# Reshaping a minibinder against a Streptomycetaceae acyl carrier protein

A phenylalanine sits at the end of a short, acidic helix in this acyl carrier protein from Streptomycetaceae. Together with a valine, leucine and alanine on a neighbouring helix, it forms a greasy patch rimmed with charges. Our 78-residue minibinder lays its second and third helices across that site.

The target sequence: MSQQTDLQSASLQESAVLVEVRAQTAKELGIDLDGVADDSVFKQLPGADSVRLLRIVAQIERVYEVEFEDEDIFDIQTPRQLAGLVLAQAGAEG

The starting binder: QPAHAARRRRRHPLSEEQIAKILLLYAIILPEFLRRIAEQPPPPPDEEDDRRFLRYLLRRIARAMARLEEVRRRRRAQ

Structure prediction before any mutation:
């Protein structure tokens, strides 16, 4: 058996994080997963507001055991950007 | 080196004005969240999740306030 699985589990992939971010977004807003694209603007999604968006961020922090800076939280606009914060934080922890 | 680079990148100075803006955003979010949990229709929400989110909000507000006090303390020590 190759060790390719160990290498993949040692690093987060953007695609996997994007799926999780989209899923948490869909769940919090009460919409279908297909309604949340990687580049959707959070504030334009049905049911979106500042409380729900921060709850989504809080869940992502919990899932990945990371803590984002306030300034980064309030600057993100899309699932891709939030996934980028996860990946940046995981890289910093090494 | 990851540890040295992480420390350098994580020490971005924020101005008092930027921190005050962050605190203003939290000052909008907290009362709106509290209003919602007081007004939610049946069936009842997951109370554990609401309590967890309230703790999260209060923790972030407290940290932002501590950052503001640190900036103010440094200005007074000049």
């Amino acid at each position: 058996m190759s060790q390719q699985t160990d290498l993949q589990s040692a690093s987060l992939q953007e695609s996997a994080v994007l799926v999780e971010v989209r899923a948490q977004t869909a769940k919090e807003l009460g919409i279908d997963l297909d309604g949340v694209a990687d580049d959707s603007v959070f504030k334009q999604l049905p049911g979106a507001d500042s409380v729900r968006l921060l709850r989504i961020v809080a869940q992502i922090e919990r899932v990945y055991e990371v803590e984002f800076e306030d300034e980064d939280i309030f600057d993100i606009q899309t699932p891709r950007q939030l996934a980028g914060l996860v990946l940046a934080q995981a890289g910093a922890e090494g | 080196q990851p540890a040295h680079a992480a420390r350098r990148r994580r020490r971005h100075p924020l101005s008092e004005e930027q921190i005050a803006k962050i605190l203003l955003l939290y000052a909008i979010i907290l009362p709106e969240f509290l209003r919602r949990i007081a007004e939610q229709p049946p069936p009842p929400p997951d109370e554990e999740d609401d309590r967890r989110f309230l703790r999260y909000l209060l923790r972030r507000i407290a940290r932002a306030m501590a950052r503001l006090e640190e900036v103010r303390r440094r200005r007074r020590a000049q």

All structures and binding outcomes here are computed, not measured. Each mutant is built on, and compared with, the best design so far, called the reference. Substitutions are always in the binder, and target residues are marked as such.

## R11W + P45L

This mutant's predicted affinity for the target increases. Both positions lie in loops and make no steady target contact before or after, while binder Asp49 loses its salt bridge to target Arg55. The contacts don't explain the gain. Both substitutions enter the reference.

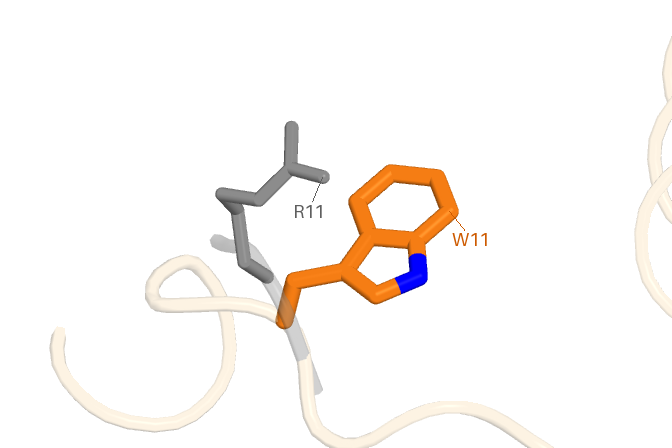
R11W, with no target residue near enough to draw; close-ups show old side chains in gray, new ones in orange and target residues in blue. Only one of the repeated predictions is pictured each time, with dashes for its possible hydrogen bonds; some don't hold up in repeat predictions, and the text doesn't count them.

## R36A + F53E + R67K

Predicted affinity stands far below that of the reference. In helix 2, Ala36 gives up the arginine's salt bridge to target Asp49 and its packing on target Val51. In helix 3, Phe53 covers target Leu54, Arg55 and Ala58, whereas Glu53 only pairs with that arginine. Lys67 switches from target Glu71 to Glu69.

Binder Tyr26 also leaves target Leu54. Lost hydrophobic cover is a plausible cause, though no substitution is tested alone.

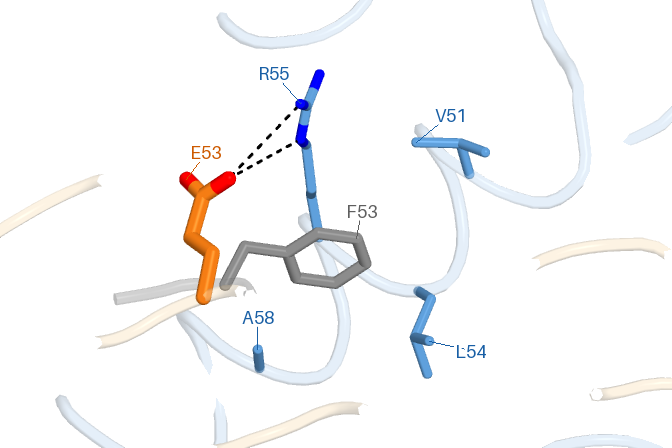
F53E beside target Val51, Leu54, Arg55 and Ala58.

## L25V + R59E

With these substitutions, the computed verdict for binding is essentially no change. Val25, in helix 2, packs against target Phe74 as leucine does, and binder Ile22 replaces Ile29 on that ring. Position 59 has no steady partner in the reference or the mutant, which may be why reversing its charge is tolerated. The reference stays.

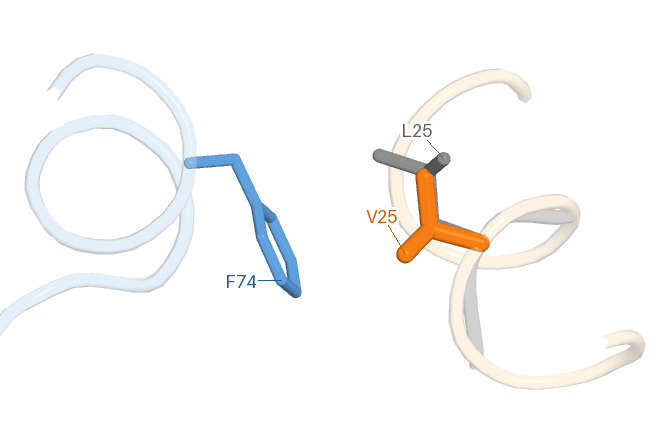
L25V next to target Phe74.

## R60K + A64R

Modelled recognition of the target is much poorer than in the reference. From helix 3, Arg60 bridges target Glu61 and Asp70, hydrogen-bonds to the backbone of target Phe68 and packs on target Ile73. Lys60 keeps only the Asp70 bridge. Arg64 also pairs with Asp70, which alanine only grazes.

Arginine's broad guanidinium group can serve several partners at once, and lysine's single amine is probably a poor stand-in. Crowding by Arg64 could also contribute.

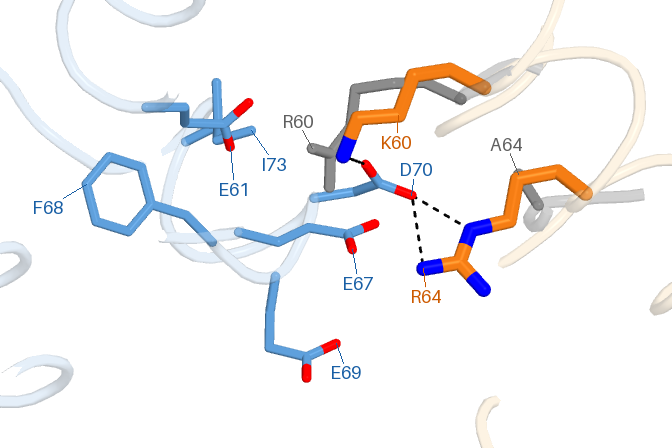
R60K and A64R among target Glu61, Glu67, Phe68, Glu69, Asp70 and Ile73.

## R8A + R9A

Predicted affinity is maintained. Neither helix 1 position holds a steady target contact as arginine or alanine, so these charges appear dispensable. The reference is unchanged.

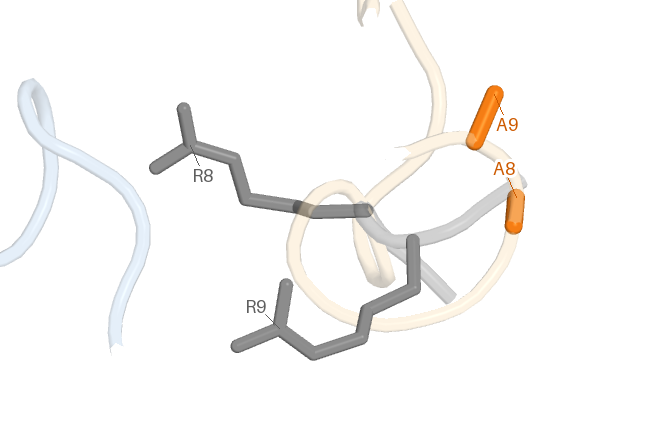
R8A and R9A, with the earlier binder overlaid on the new pose and no target residue in range.

## R9A + D49E

Computed affinity stands level with that of the reference, so neither substitution is kept. Ala9 again has no partner. In helix 3, binder Asp49 makes a backbone hydrogen bond to target Arg55, while the longer Glu49 forms a salt bridge with target Arg62 instead. It looks like an even trade.

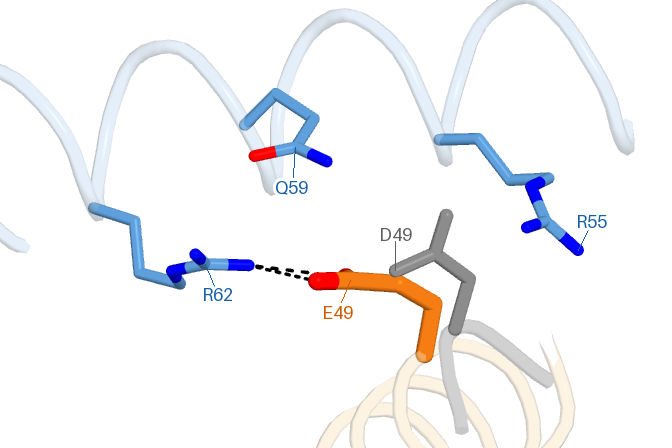
D49E with target Arg55, Gln59 and Arg62.

## D50E + F53L

The predicted verdict for binding is impairment. Binder Asp50 forms a salt bridge with target Arg55, which Glu50 hardly reaches. Leu53 still packs on that arginine but loses target Leu54 and Ala58, and binder Tyr26 slips off Leu54 too. As with glutamate earlier, the replacement at 53 covers less than the aromatic ring, suggesting that size matters as well as hydrophobicity.

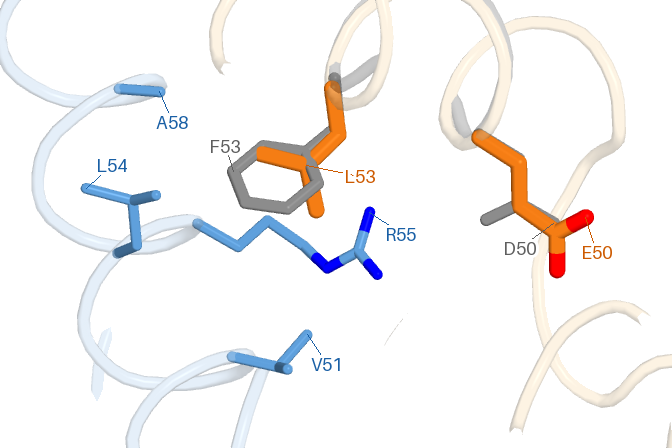
D50E and F53L facing target Val51, Leu54, Arg55 and Ala58.

## R9L + R59L

Modelled recognition is about equal to that of the reference, which stays. Neither position has a steady target contact before or after, so the new leucines apparently find nothing to bury.

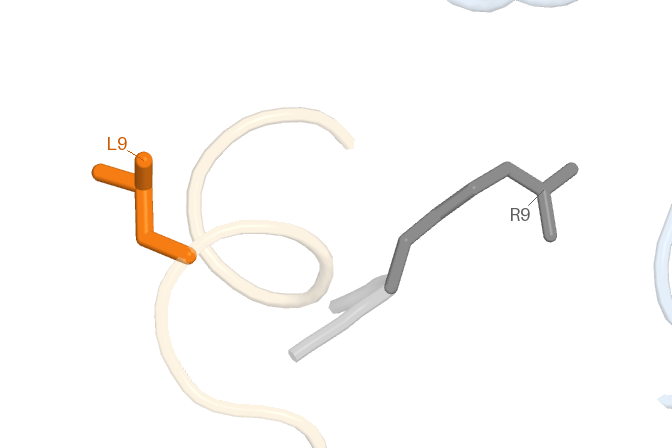
R9L, with the earlier binder overlaid on the new pose and no target residue nearby.

## H12R + I19A + L25N

Predicted affinity increases, and this mutant becomes the reference. His12, in a loop, has no steady partner, but Arg12 forms a salt bridge with target Asp72. Position 19 stays out of the interface, and polar Asn25 still rests on target Phe74.

Some packing is lost: binder Ile29 leaves target Phe74, Phe53 leaves target Ala58, and Arg60 leaves target Ile73. A positive charge suits this acidic edge and may outweigh those losses, but its effect isn't isolated.

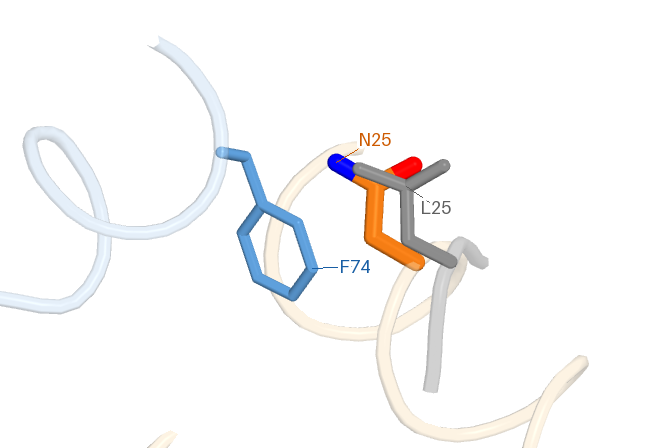
L25N against target Phe74.

## P44E + R63I

Computed affinity stands above that of the reference, and both substitutions are carried forward. Loop position 44 has no steady contact either way. In helix 3, Ile63 only brushes target Glu67, surrendering the arginine's salt bridge, and binder Arg60 picks up that glutamate.

Binder Ile29 and Phe53 regain target Phe74 and Ala58, although Arg67 loses target Asp70. Removing an arginine that competes with Arg60 may let the interface settle.

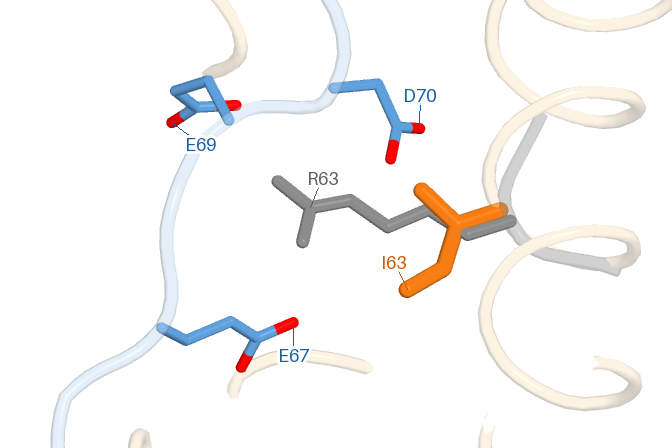
R63I near target Glu67, Glu69 and Asp70.

## Y26M + E32R

The predicted verdict for binding is little or no change. Tyr26, in helix 2, packs on target Leu54, Asp70 and Phe74 and hydrogen-bonds to Asp70. Met26 retains the Asp70 and Phe74 packing. Arg32 trades the glutamate's packing on target Val51 for a hydrogen bond to target Ser50.

A long nonpolar side chain seems workable at 26, unless Arg32 is masking a loss. The reference stays.

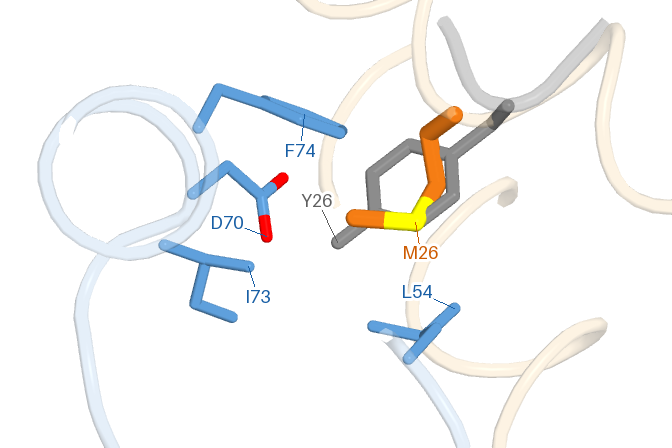
Y26M among target Leu54, Asp70, Ile73 and Phe74.

## A6V + R9A

Modelled recognition improves over the reference, and both substitutions are kept. Neither helix 1 position touches the target steadily before or after, so the contacts offer no explanation. R9A appears in earlier neutral mutants, which hints at Val6, but those have a different background.

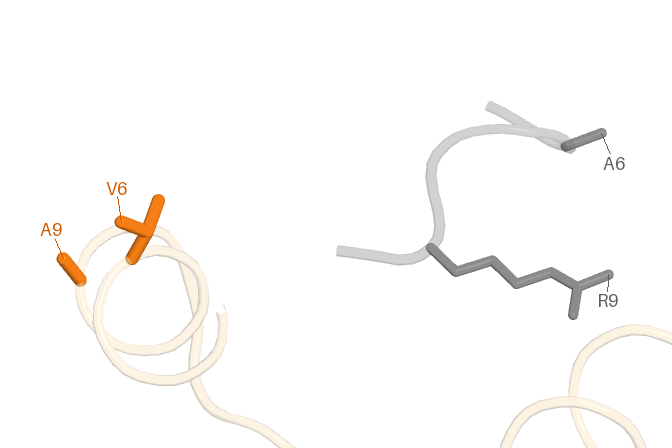
A6V and R9A, with the earlier binder overlaid on the new pose and no target residue in range.

## A5R + P31A

Predicted affinity decreases. Neither position has a steady target contact, yet the interface shifts: binder Phe53 loses target Ala58, Arg60 loses target Glu67, and Arg67 moves from target Glu69 to Asp70. Proline tends to bend a helix, so removing it from helix 2 might alter the fit indirectly.

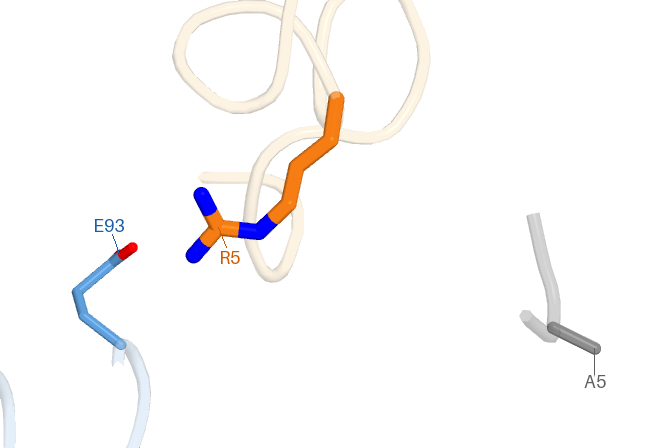
A5R and target Glu93, with the earlier binder overlaid on the new pose.

## A5R + E17P + K21Q

Computed affinity stands level with that of the reference, which is retained. None of these positions, in helices 1 and 2, has a steady partner before or after. Binder Leu14 and Ile29 lose their packing on target Glu71 and Phe74 at no evident cost. Since A5R is tolerated here, P31A is the likelier cause of the previous drop.

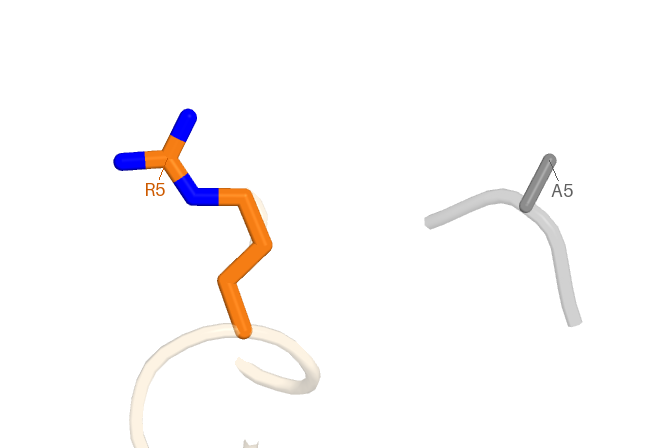
A5R, with the earlier binder overlaid on the new pose and no target residue close by.

## D49E + D50T

The modelled verdict for binding is no real change, and the reference stays. Both binder aspartates form salt bridges with target Arg55 in the reference. Glu49 only skims target Arg55 and Arg62, and Thr50 has no steady contact. These bridges seem to add little, which points toward F53L as the problem in D50E + F53L.

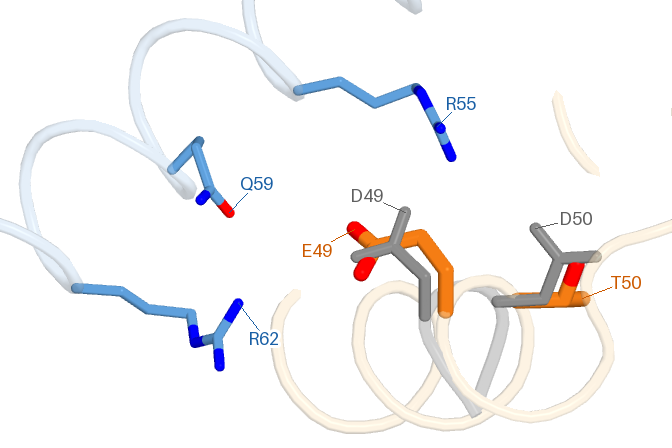
D49E and D50T beside target Arg55, Gln59 and Arg62.

## E32Q + L57K

Predicted recognition is far poorer than in the reference. Binder Glu32 packs on target Val51, and Leu57, in helix 3, lightly touches target Leu54. The mutant can't be placed reliably, so its contacts are unknown. Position 32 accepts arginine in an earlier mutant, so suspicion falls on Lys57, whose charge could disturb the hydrophobic patch or the binder's own fold.

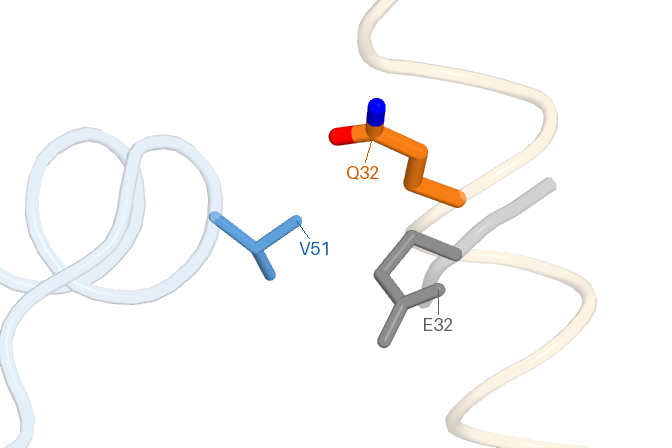
E32Q near target Val51.

## Y26K + R52M + R60L

Predicted affinity falls steeply, and the binding arrangement is too uncertain to read. Lys26 puts a charge where tyrosine packs on target Leu54 and Phe74. Leu60 cannot reproduce the arginine's salt bridges to target Glu61, Glu67 and Asp70. Either could be costly. Met52 replaces a binder arginine that packs on target Arg62 despite their like charges, and any benefit from that is hidden.

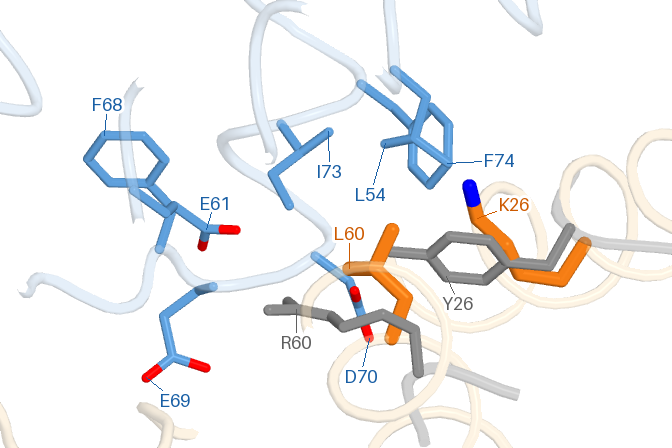
Y26K and R60L overlaid on the earlier design's pose, with target Leu54, Glu61, Phe68, Glu69, Asp70, Ile73 and Phe74.

## W11F + I63A

Computed affinity stands level with that of the reference, and neither substitution is kept. Loop position 11 has no steady contact with either ring. Ala63 drops the isoleucine's faint contacts with target Glu67 and Asp70. This suggests that any earlier benefit of R63I comes from removing arginine rather than from packing by isoleucine.

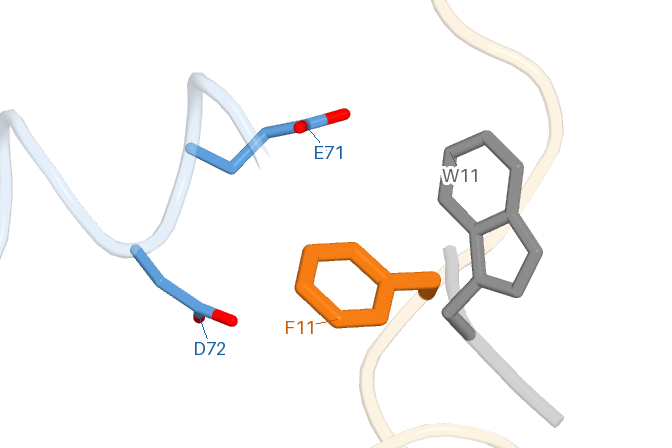
W11F near target Glu71 and Asp72, with the earlier binder overlaid on the new pose.

## Y26V + I63H

The predicted verdict for binding is severe impairment. Val26 keeps target Phe74 but loses target Leu54 and Asp70, including the hydrogen bond. His63 only grazes target Glu69 and Asp70, and binder Arg60 loses its bridge to target Glu67. Valine may be too short for a space that methionine can span, though histidine could share the blame.

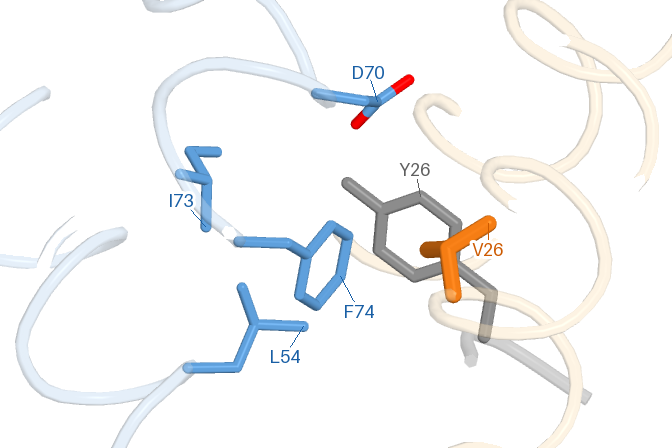
Y26V with target Leu54, Asp70, Ile73 and Phe74.

## What the target wants

The best design is the A6V + R9A mutant, which also carries R11W, H12R, I19A, L25N, P44E, P45L and R63I. It is predicted to bind far better than the start, with a confidently modelled interface.

The final sequence: QPAHAVRRARWRPLSEEQAAKILLNYAIILPEFLRRIAEQPPPELDEEDDRRFLRYLLRRIAIAMARLEEVRRRRRAQ

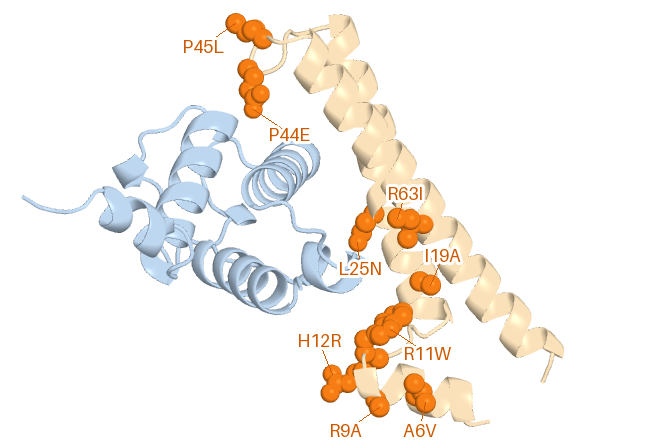
The final complex, with the target in pale blue, the binder in pale orange and side chains that differ from the start as orange spheres.

The predictions favor continuous cover over target Val51, Leu54, Ala58 and Phe74. That means phenylalanine at binder position 53 and a large uncharged side chain at 26, either tyrosine or possibly methionine. Binder Ile22, Ile29, Phe33 and Tyr56 complete the packing, though they are never varied.

At the acidic rim, the predictions favor arginine at binder position 60, reaching target Glu61, Glu67 and Asp70, with isoleucine or alanine nearby at 63. Binder Arg36 and Arg67 are worth keeping for their salt bridges. Arg12 may help, although its bridge is not a steady feature of the final model. Binder positions 9, 25, 49 and 59 look permissive.

The substitutions to avoid, all judged in combination with others, are a charge or short side chain at 26, anything smaller than phenylalanine at 53, lysine at 57, replacement of Arg60 and, more tentatively, loss of Pro31.